# Fitting an antibody to a Bordetella MmgE/PrpD family protein

The surface this antibody Fv covers on its target, a Bordetella MmgE/PrpD family protein, runs from a helix with exposed aromatic rings, through an acidic loop, to a helical stretch bearing both kinds of charge. Every structure and change in binding here is a computational prediction, not an observation.

Target: MHPRSEPCALSRADLATIAAAAGLLPPGSEMTSELLEYTRTVVGYCAFIGDSYTDEDGTAGDKIRAAFDLA

Starting antibody: VH: QVQLQQSGPELVKPGASVKMSCKASGYNMTTSVVGWVKQRTGQGLEWIGEILPGIGKVYYNEKFKDKATLTADKSSNTAYMQLSSLTSEDSAVYFCAREPIHQPGQYDYWGQGTTVTVSS VL: DIELTQSPASLSASVGETVTITCRASGNIKNKLAWYQQKQGKSPQLLVYKASNLADGVPSRFSGSGSGTQYSLKINSLQPEDFGSYYCQHLYNRLKKTFGGGTKLEIK

A model of the two together, with the target as the first chain:
Amino acid sequence: MHPRSEPCALSRADLATIAAAAGLLPPGSEMTSELLEYTRTVVGYCAFIGDSYTDEDGTAGDKIRAAFDLA
Amino acid sequence: QVQLQQSGPELVKPGASVKMSCKASGYNMTTSVVGWVKQRTGQGLEWIGEILPGIGKVYYNEKFKDKATLTADKSSNTAYMQLSSLTSEDSAVYFCAREPIHQPGQYDYWGQGTTVTVSS
Amino acid sequence: DIELTQSPASLSASVGETVTITCRASGNIKNKLAWYQQKQGKSPQLLVYKASNLADGVPSRFSGSGSGTQYSLKINSLQPEDFGSYYCQHLYNRLKKTFGGGTKLEIK
Repeated sequence: MHPRSEPCALSRADLATIAAAAGLLPPGSEMTSELLEYTRTVVGYCAFIGDSYTDEDGTAGDKIRAAFDLA
Repeated sequence: QVQLQQSGPELVKPGASVKMSCKASGYNMTTSVVGWVKQRTGQGLEWIGEILPGIGKVYYNEKFKDKATLTADKSSNTAYMQLSSLTSEDSAVYFCAREPIHQPGQYDYWGQGTTVTVSS
Repeated sequence: DIELTQSPASLSASVGETVTITCRASGNIKNKLAWYQQKQGKSPQLLVYKASNLADGVPSRFSGSGSGTQYSLKINSLQPEDFGSYYCQHLYNRLKKTFGGGTKLEIK
């Protein structure tokens, strides 16, 4: 069933957990500035591709950016 | 410090081509989009197109798709615009500008402009 | 293609006055609008992005507002250094980005 409310963005703590599981950070660490910049760039490319697809709510790129707490 | 340094002024004859450069410093060009903007003397700003240097994707204003060619060289952190078949209508200042890929919706830094003068 | 109609084309005002420049889009641009200032002989400089966010280093007397198809730039307590040209630009999607026609602000 599709939820009726907006899903929560992946937090920086969620991203740090994913990075730690991948061996890029010690467990329990915060995102480093370097890892944040890498992640922003990768998500930015995905969102850029999505910006060519629009609906009444905006672009698919807008939805991709909103899924991550990277601002 | 983010800077976009554009190549110097060009005085060219009708029918020729010109290629200008936009060198970025203070950031990696693959983290942004580079836009190009035309301004004729005493007139407004006109969007030419943009390139994402990381993957080489280019979008053109339809008016300029047969006039301008956008390229980039990631290794030199430099974007280029070539204008072909020049006429007096192409005499203008041409700006490059940065749009950060992670925070779009803004040209946050601009080059100083390249003046092109087409004279017979 | 979405067009921007910027008004007025020119404006004269005194130091200390409040002025408003408007930008109307031919379709909903979802607040993806920027405002730029350009002084004669210089490059444009970002003032406002995403309709209402003030760029770093821009004085708080500048503000942007609007939604949908109607957007405004307001300059409170106009200063002598504020003369020049002002442009709106929509950045709704990657297919085309369009500037408004510009507003030349002259100080009386």

Numbering is sequential along each chain, with no antibody scheme. At the start, heavy-chain V33, L52, K57, Y59 and I101 gather around target F48. Light-chain R94 joins them and forms a salt bridge with target D51, while light-chain K32 pairs with target D62. Each round is compared with the baseline, the best design so far.

## Round 1

Q: Is the heavy-chain Y59→V variant predicted to be the better binder?

A: No, it is predicted comparable, and the baseline stays. This CDR-H2 tyrosine rests on target F48 and hydrogen-bonds to target S52. The shorter valine keeps neither contact, but heavy-chain I55 now meets target Y45, which may compensate.

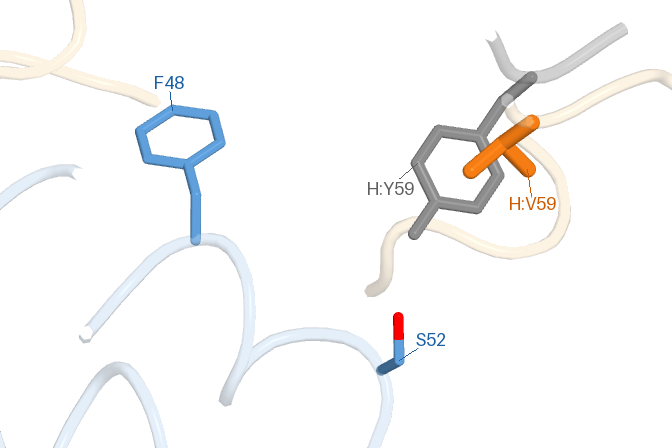
Heavy-chain Y59→V near target F48 and S52, with the old side chain gray, the new one orange and target residues blue. Here and below, any dashes link polar atoms that lie close in one sampled model; the text goes by what most predictions agree on, which may be fewer bonds.

## Round 2

Q: Does heavy-chain L52→Q/G54→N with light-chain R94→E leave binding intact?

A: No, it severely impairs predicted binding and is dropped. The variant cannot be placed reliably, so only the old contacts guide us. Glutamate would face target D51 with a like charge where arginine makes a salt bridge, and glutamine would bring polarity against target Y45 and F48. Any of the replacements could contribute.

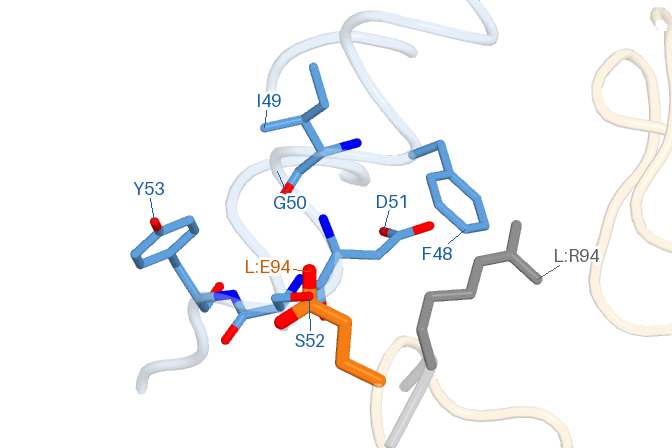
Light-chain R94→E, laid onto the baseline's pose, near target F48, D51 and S52.

## Round 3

Q: Does heavy-chain G105→F enhance binding to the target?

A: Yes, it enhances predicted binding and enters the baseline. The CDR-H3 glycine makes no lasting contact, whereas phenylalanine lies against target R65, which heavy-chain P104 leaves. A ring suits arginine's flat, charged end, plausibly explaining the gain. Light-chain R94 also adds a backbone hydrogen bond with target D51, though heavy-chain L52 loses target Y45.

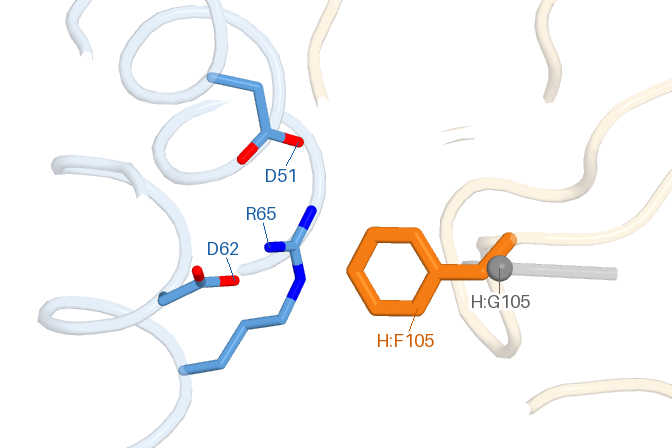
Heavy-chain G105→F near target D51, D62 and R65.

## Round 4

Q: Verdict on heavy-chain I55→L/Y59→H?

A: Predicted beneficial, and both CDR-H2 replacements carry forward. Leucine covers target Y45 and I49 as isoleucine does, while histidine trades tyrosine's hydrogen bond to target S52 for contact with target F48. Heavy-chain L52 regains target Y45 and heavy-chain K57 meets target F48, although other contacts with these rings disappear. The loop may fit better overall, but neither replacement earns the credit alone.

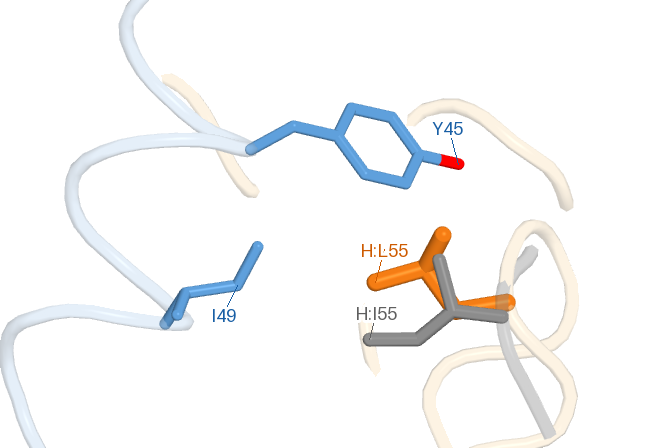
Heavy-chain I55→L near target Y45 and I49.

## Round 5

Q: Is heavy-chain L52→N/G54→Q/F105→Y predicted to bind better?

A: No, it is predicted worse, and the baseline holds. Tyrosine hydrogen-bonds to target D62 and R65, and glutamine reaches target Y45, but heavy-chain positions 52 and 55 both lose that ring. The new polar contacts may not repay the loss of hydrophobic cover.

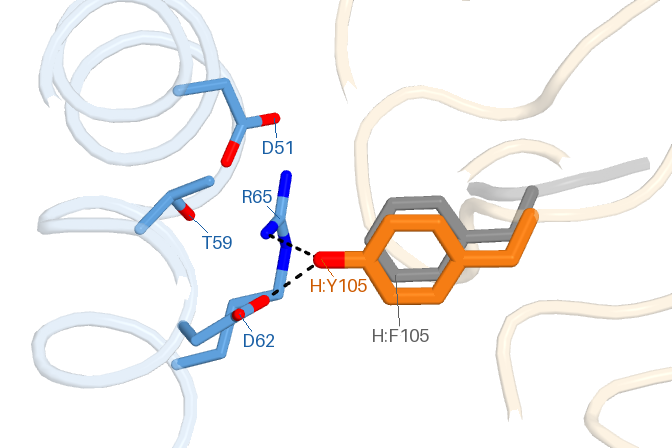
Heavy-chain F105→Y near target D51, T59, D62 and R65.

## Round 6

Q: Does light-chain Y92→F leave binding intact?

A: Yes, predicted binding is essentially untouched, and the baseline keeps tyrosine. Without its hydroxyl, this CDR-L3 ring still sits on target T54 and also meets target G58, so the hydroxyl appears dispensable.

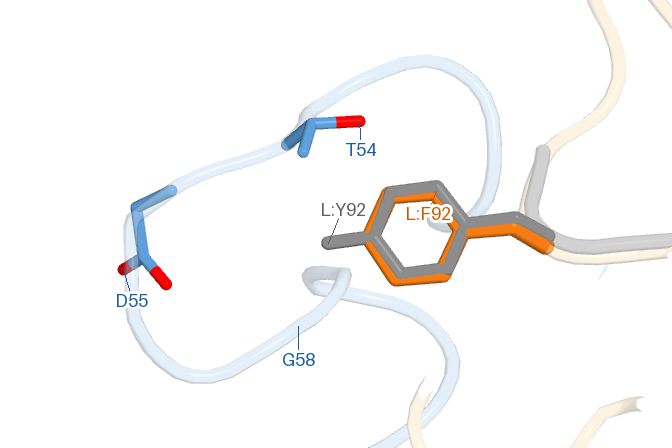
Light-chain Y92→F near target T54, D55 and G58.

## Round 7

Q: Does light-chain K30→H enhance binding?

A: No, modelled binding is unaltered, so lysine stays. This CDR-L1 residue leans on target D57, and histidine does the same while adding target G58. Even beside an acidic loop, a full positive charge seems unnecessary here.

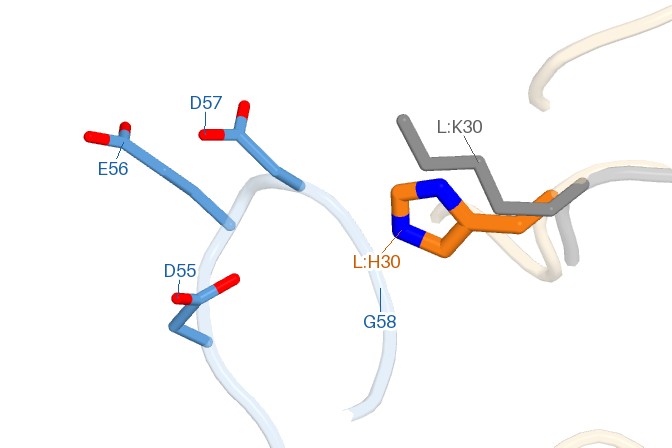
Light-chain K30→H near target D55, E56, D57 and G58.

## Round 8

Q: Verdict on heavy-chain G56→D?

A: Predicted neutral, and it is not kept. Neither residue at this CDR-H2 position steadily touches the target, which may be why the charge is tolerated. Elsewhere, light-chain K30 picks up target G58.

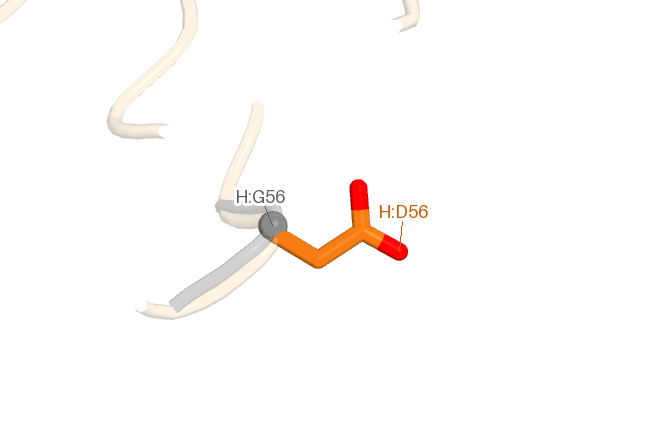
Heavy-chain G56→D, with no target residue close enough to draw.

## Round 9

Q: Is heavy-chain H102→V with light-chain K96→S predicted to be the better binder?

A: No, it is predicted comparable, and neither is retained. In CDR-H3, valine preserves histidine's contact with target R40 and adds target T41, but heavy-chain I101 loses target Y45, perhaps an even trade. The CDR-L3 position stays out of steady contact.

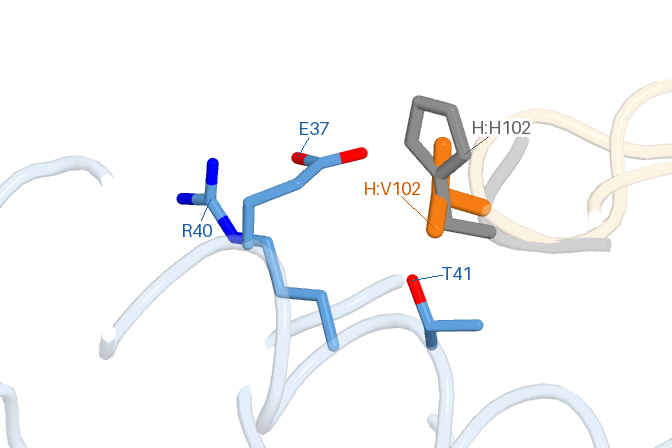
Heavy-chain H102→V near target E37, R40 and T41.

## Round 10

Q: Does heavy-chain V33→I/L52→A/H59→Y leave binding intact?

A: No, it impairs predicted binding and is set aside. Each position still touches target F48, but the small alanine cannot reach target Y45. Heavy-chain K57 also leaves target F48, and light-chain R94 loses its packing against target D51. Shortening the leucine is a plausible cause, though it is not isolated.

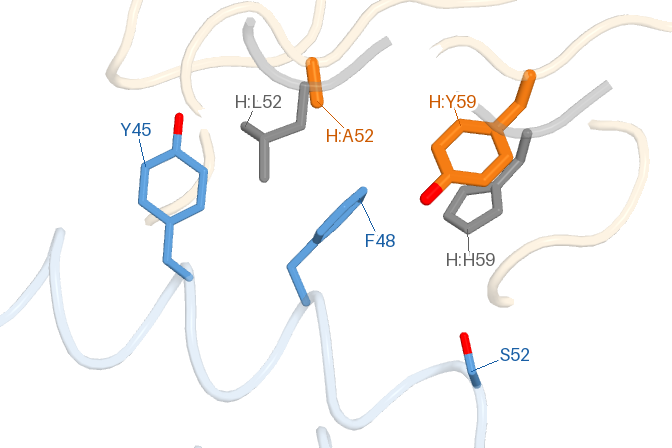
Heavy-chain L52→A/H59→Y near target Y45, F48 and S52.

## Round 11

Q: Does heavy-chain K57→I with light-chain L91→N/Y92→F enhance binding?

A: Yes, it enhances computed binding, and all three join the baseline. Isoleucine replaces a charged neighbor of target F48 with a hydrophobic one, which should suit the ring. Light-chain position 91 has no steady target contact either way, and phenylalanine again adds target G58 to target T54. Since that replacement alone is neutral in round 6, the gain probably needs at least one of the others.

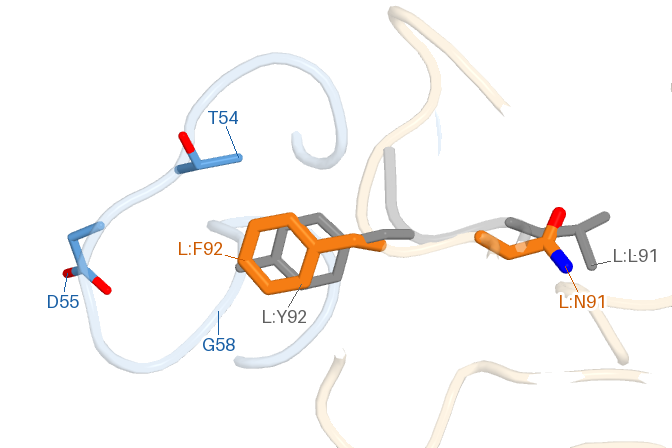
Light-chain L91→N/Y92→F with target T54, D55 and G58.

## Round 12

Q: Verdict on heavy-chain H102→V by itself?

A: Neutral in the prediction, so histidine remains. Valine again spans target R40 and T41, while heavy-chain I101 this time slips off target F48. As in round 9, a neighbor's loss may offset the added contact.

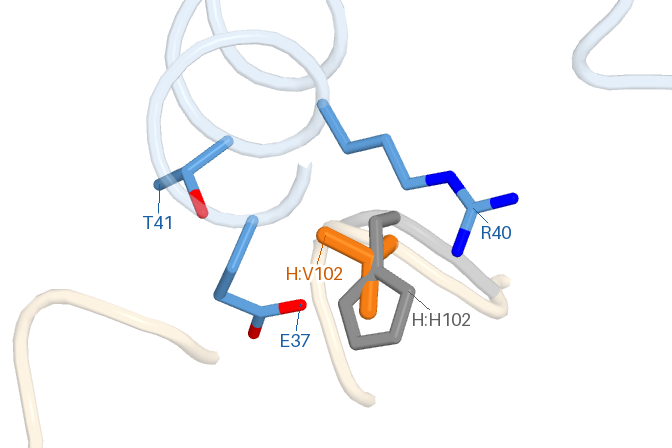
Heavy-chain H102→V beside target E37, R40 and T41.

## Round 13

Q: Is light-chain K30→H/K97→R predicted to bind better?

A: No, it is predicted comparable, leaving the baseline unchanged. Histidine keeps target D57 and adds target G58, again without evident benefit. The CDR-L3 replacement conserves charge at a position with no stable target contact.

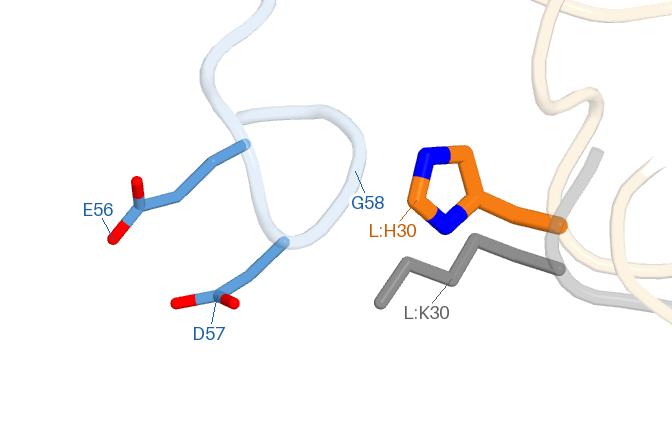
Light-chain K30→H near target E56, D57 and G58.

## Round 14

Q: Does heavy-chain H59→M/I101→D leave binding intact?

A: No, it greatly impairs modelled binding and is discarded. Methionine keeps histidine's contact with target F48. The CDR-H3 isoleucine, however, nestles against target T41, G44, Y45 and F48, whereas aspartate only grazes target R40, T41 and G44. Putting a charge on this largely nonpolar patch is the likelier cause, although the replacements come together.

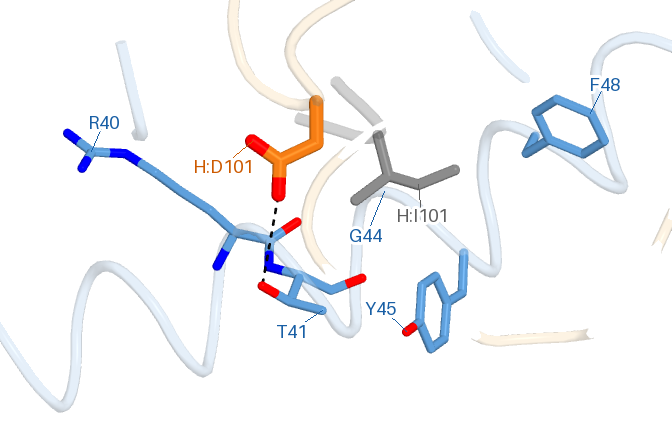
Heavy-chain I101→D near target R40, T41, G44, Y45 and F48.

## Round 15

Q: Does heavy-chain L52→M with light-chain N93→L enhance binding?

A: No, it sharply reduces predicted binding, and the baseline stands. Methionine retains target Y45 and F48, and the CDR-L3 leucine presses on target S52 and T54, where asparagine only brushes the surface. Heavy-chain I101 loses target T41 and light-chain F92 loses target G58, but these shifts do not explain so large a drop.

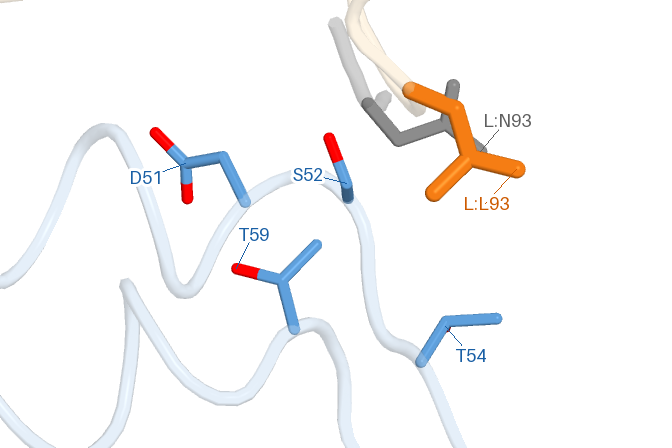
Light-chain N93→L near target D51, S52, T54 and T59.

## Round 16

Q: Verdict on heavy-chain I101→F with light-chain N93→Q?

A: Predicted strongly detrimental, and neither is kept. Phenylalanine holds target T41, G44 and Y45 but misses target F48, and heavy-chain H102 leaves target R40. Glutamine loses asparagine's faint contacts, and a new salt bridge from light-chain K30 to target D57 brings no rescue. The ring may be too bulky for the site, though the light-chain replacement could matter as well.

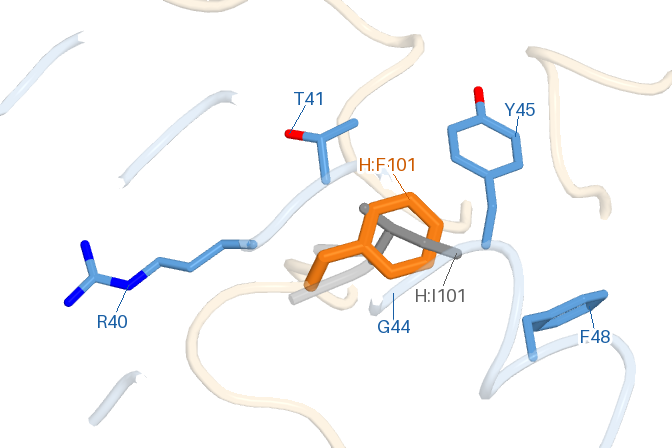
Heavy-chain I101→F near target R40, T41, G44, Y45 and F48.

## What the target wants

The best design carries heavy-chain I55→L/K57→I/Y59→H/G105→F and light-chain L91→N/Y92→F. It is predicted to bind far better than the start, with moderate confidence in the modelled interface.

Final antibody: VH: QVQLQQSGPELVKPGASVKMSCKASGYNMTTSVVGWVKQRTGQGLEWIGEILPGLGIVHYNEKFKDKATLTADKSSNTAYMQLSSLTSEDSAVYFCAREPIHQPFQYDYWGQGTTVTVSS VL: DIELTQSPASLSASVGETVTITCRASGNIKNKLAWYQQKQGKSPQLLVYKASNLADGVPSRFSGSGSGTQYSLKINSLQPEDFGSYYCQHNFNRLKKTFGGGTKLEIK

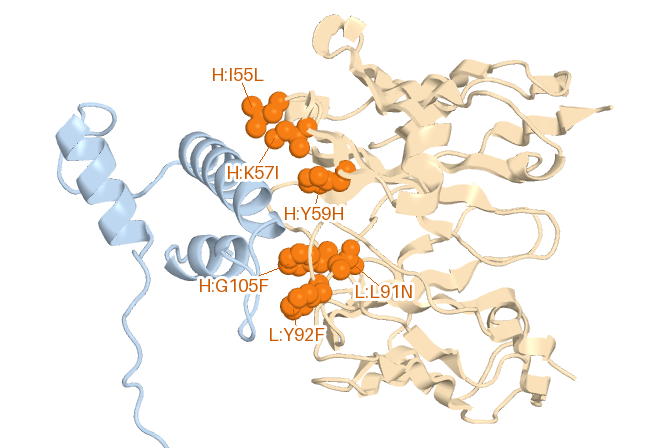
The whole final complex, with the target pale blue, the antibody pale orange and side chains that differ from the start as orange spheres.

The predictions favor largely hydrophobic cover over target Y45 and F48, supplied by heavy-chain V33, L52, L55, I57 and I101, with H59 alongside. They also favor an aromatic ring against target R65: heavy-chain F105 is the only gain traced to a single replacement. On the acidic side, the favored design keeps salt bridges from light-chain R94 and K32 to target D51 and D62, respectively. Light-chain positions 30 and 92 and heavy-chain positions 56 and 102 tolerate the alternatives tried.

The predictions disfavor every variant that alters heavy-chain L52 or I101, or light-chain N93 or R94, although each comes with other replacements. The cautious reading is to keep branched aliphatic side chains on the target's aromatic helix, avoid polarity or extra bulk at those two heavy-chain positions, leave light-chain N93 small, and place no acid opposite target D51.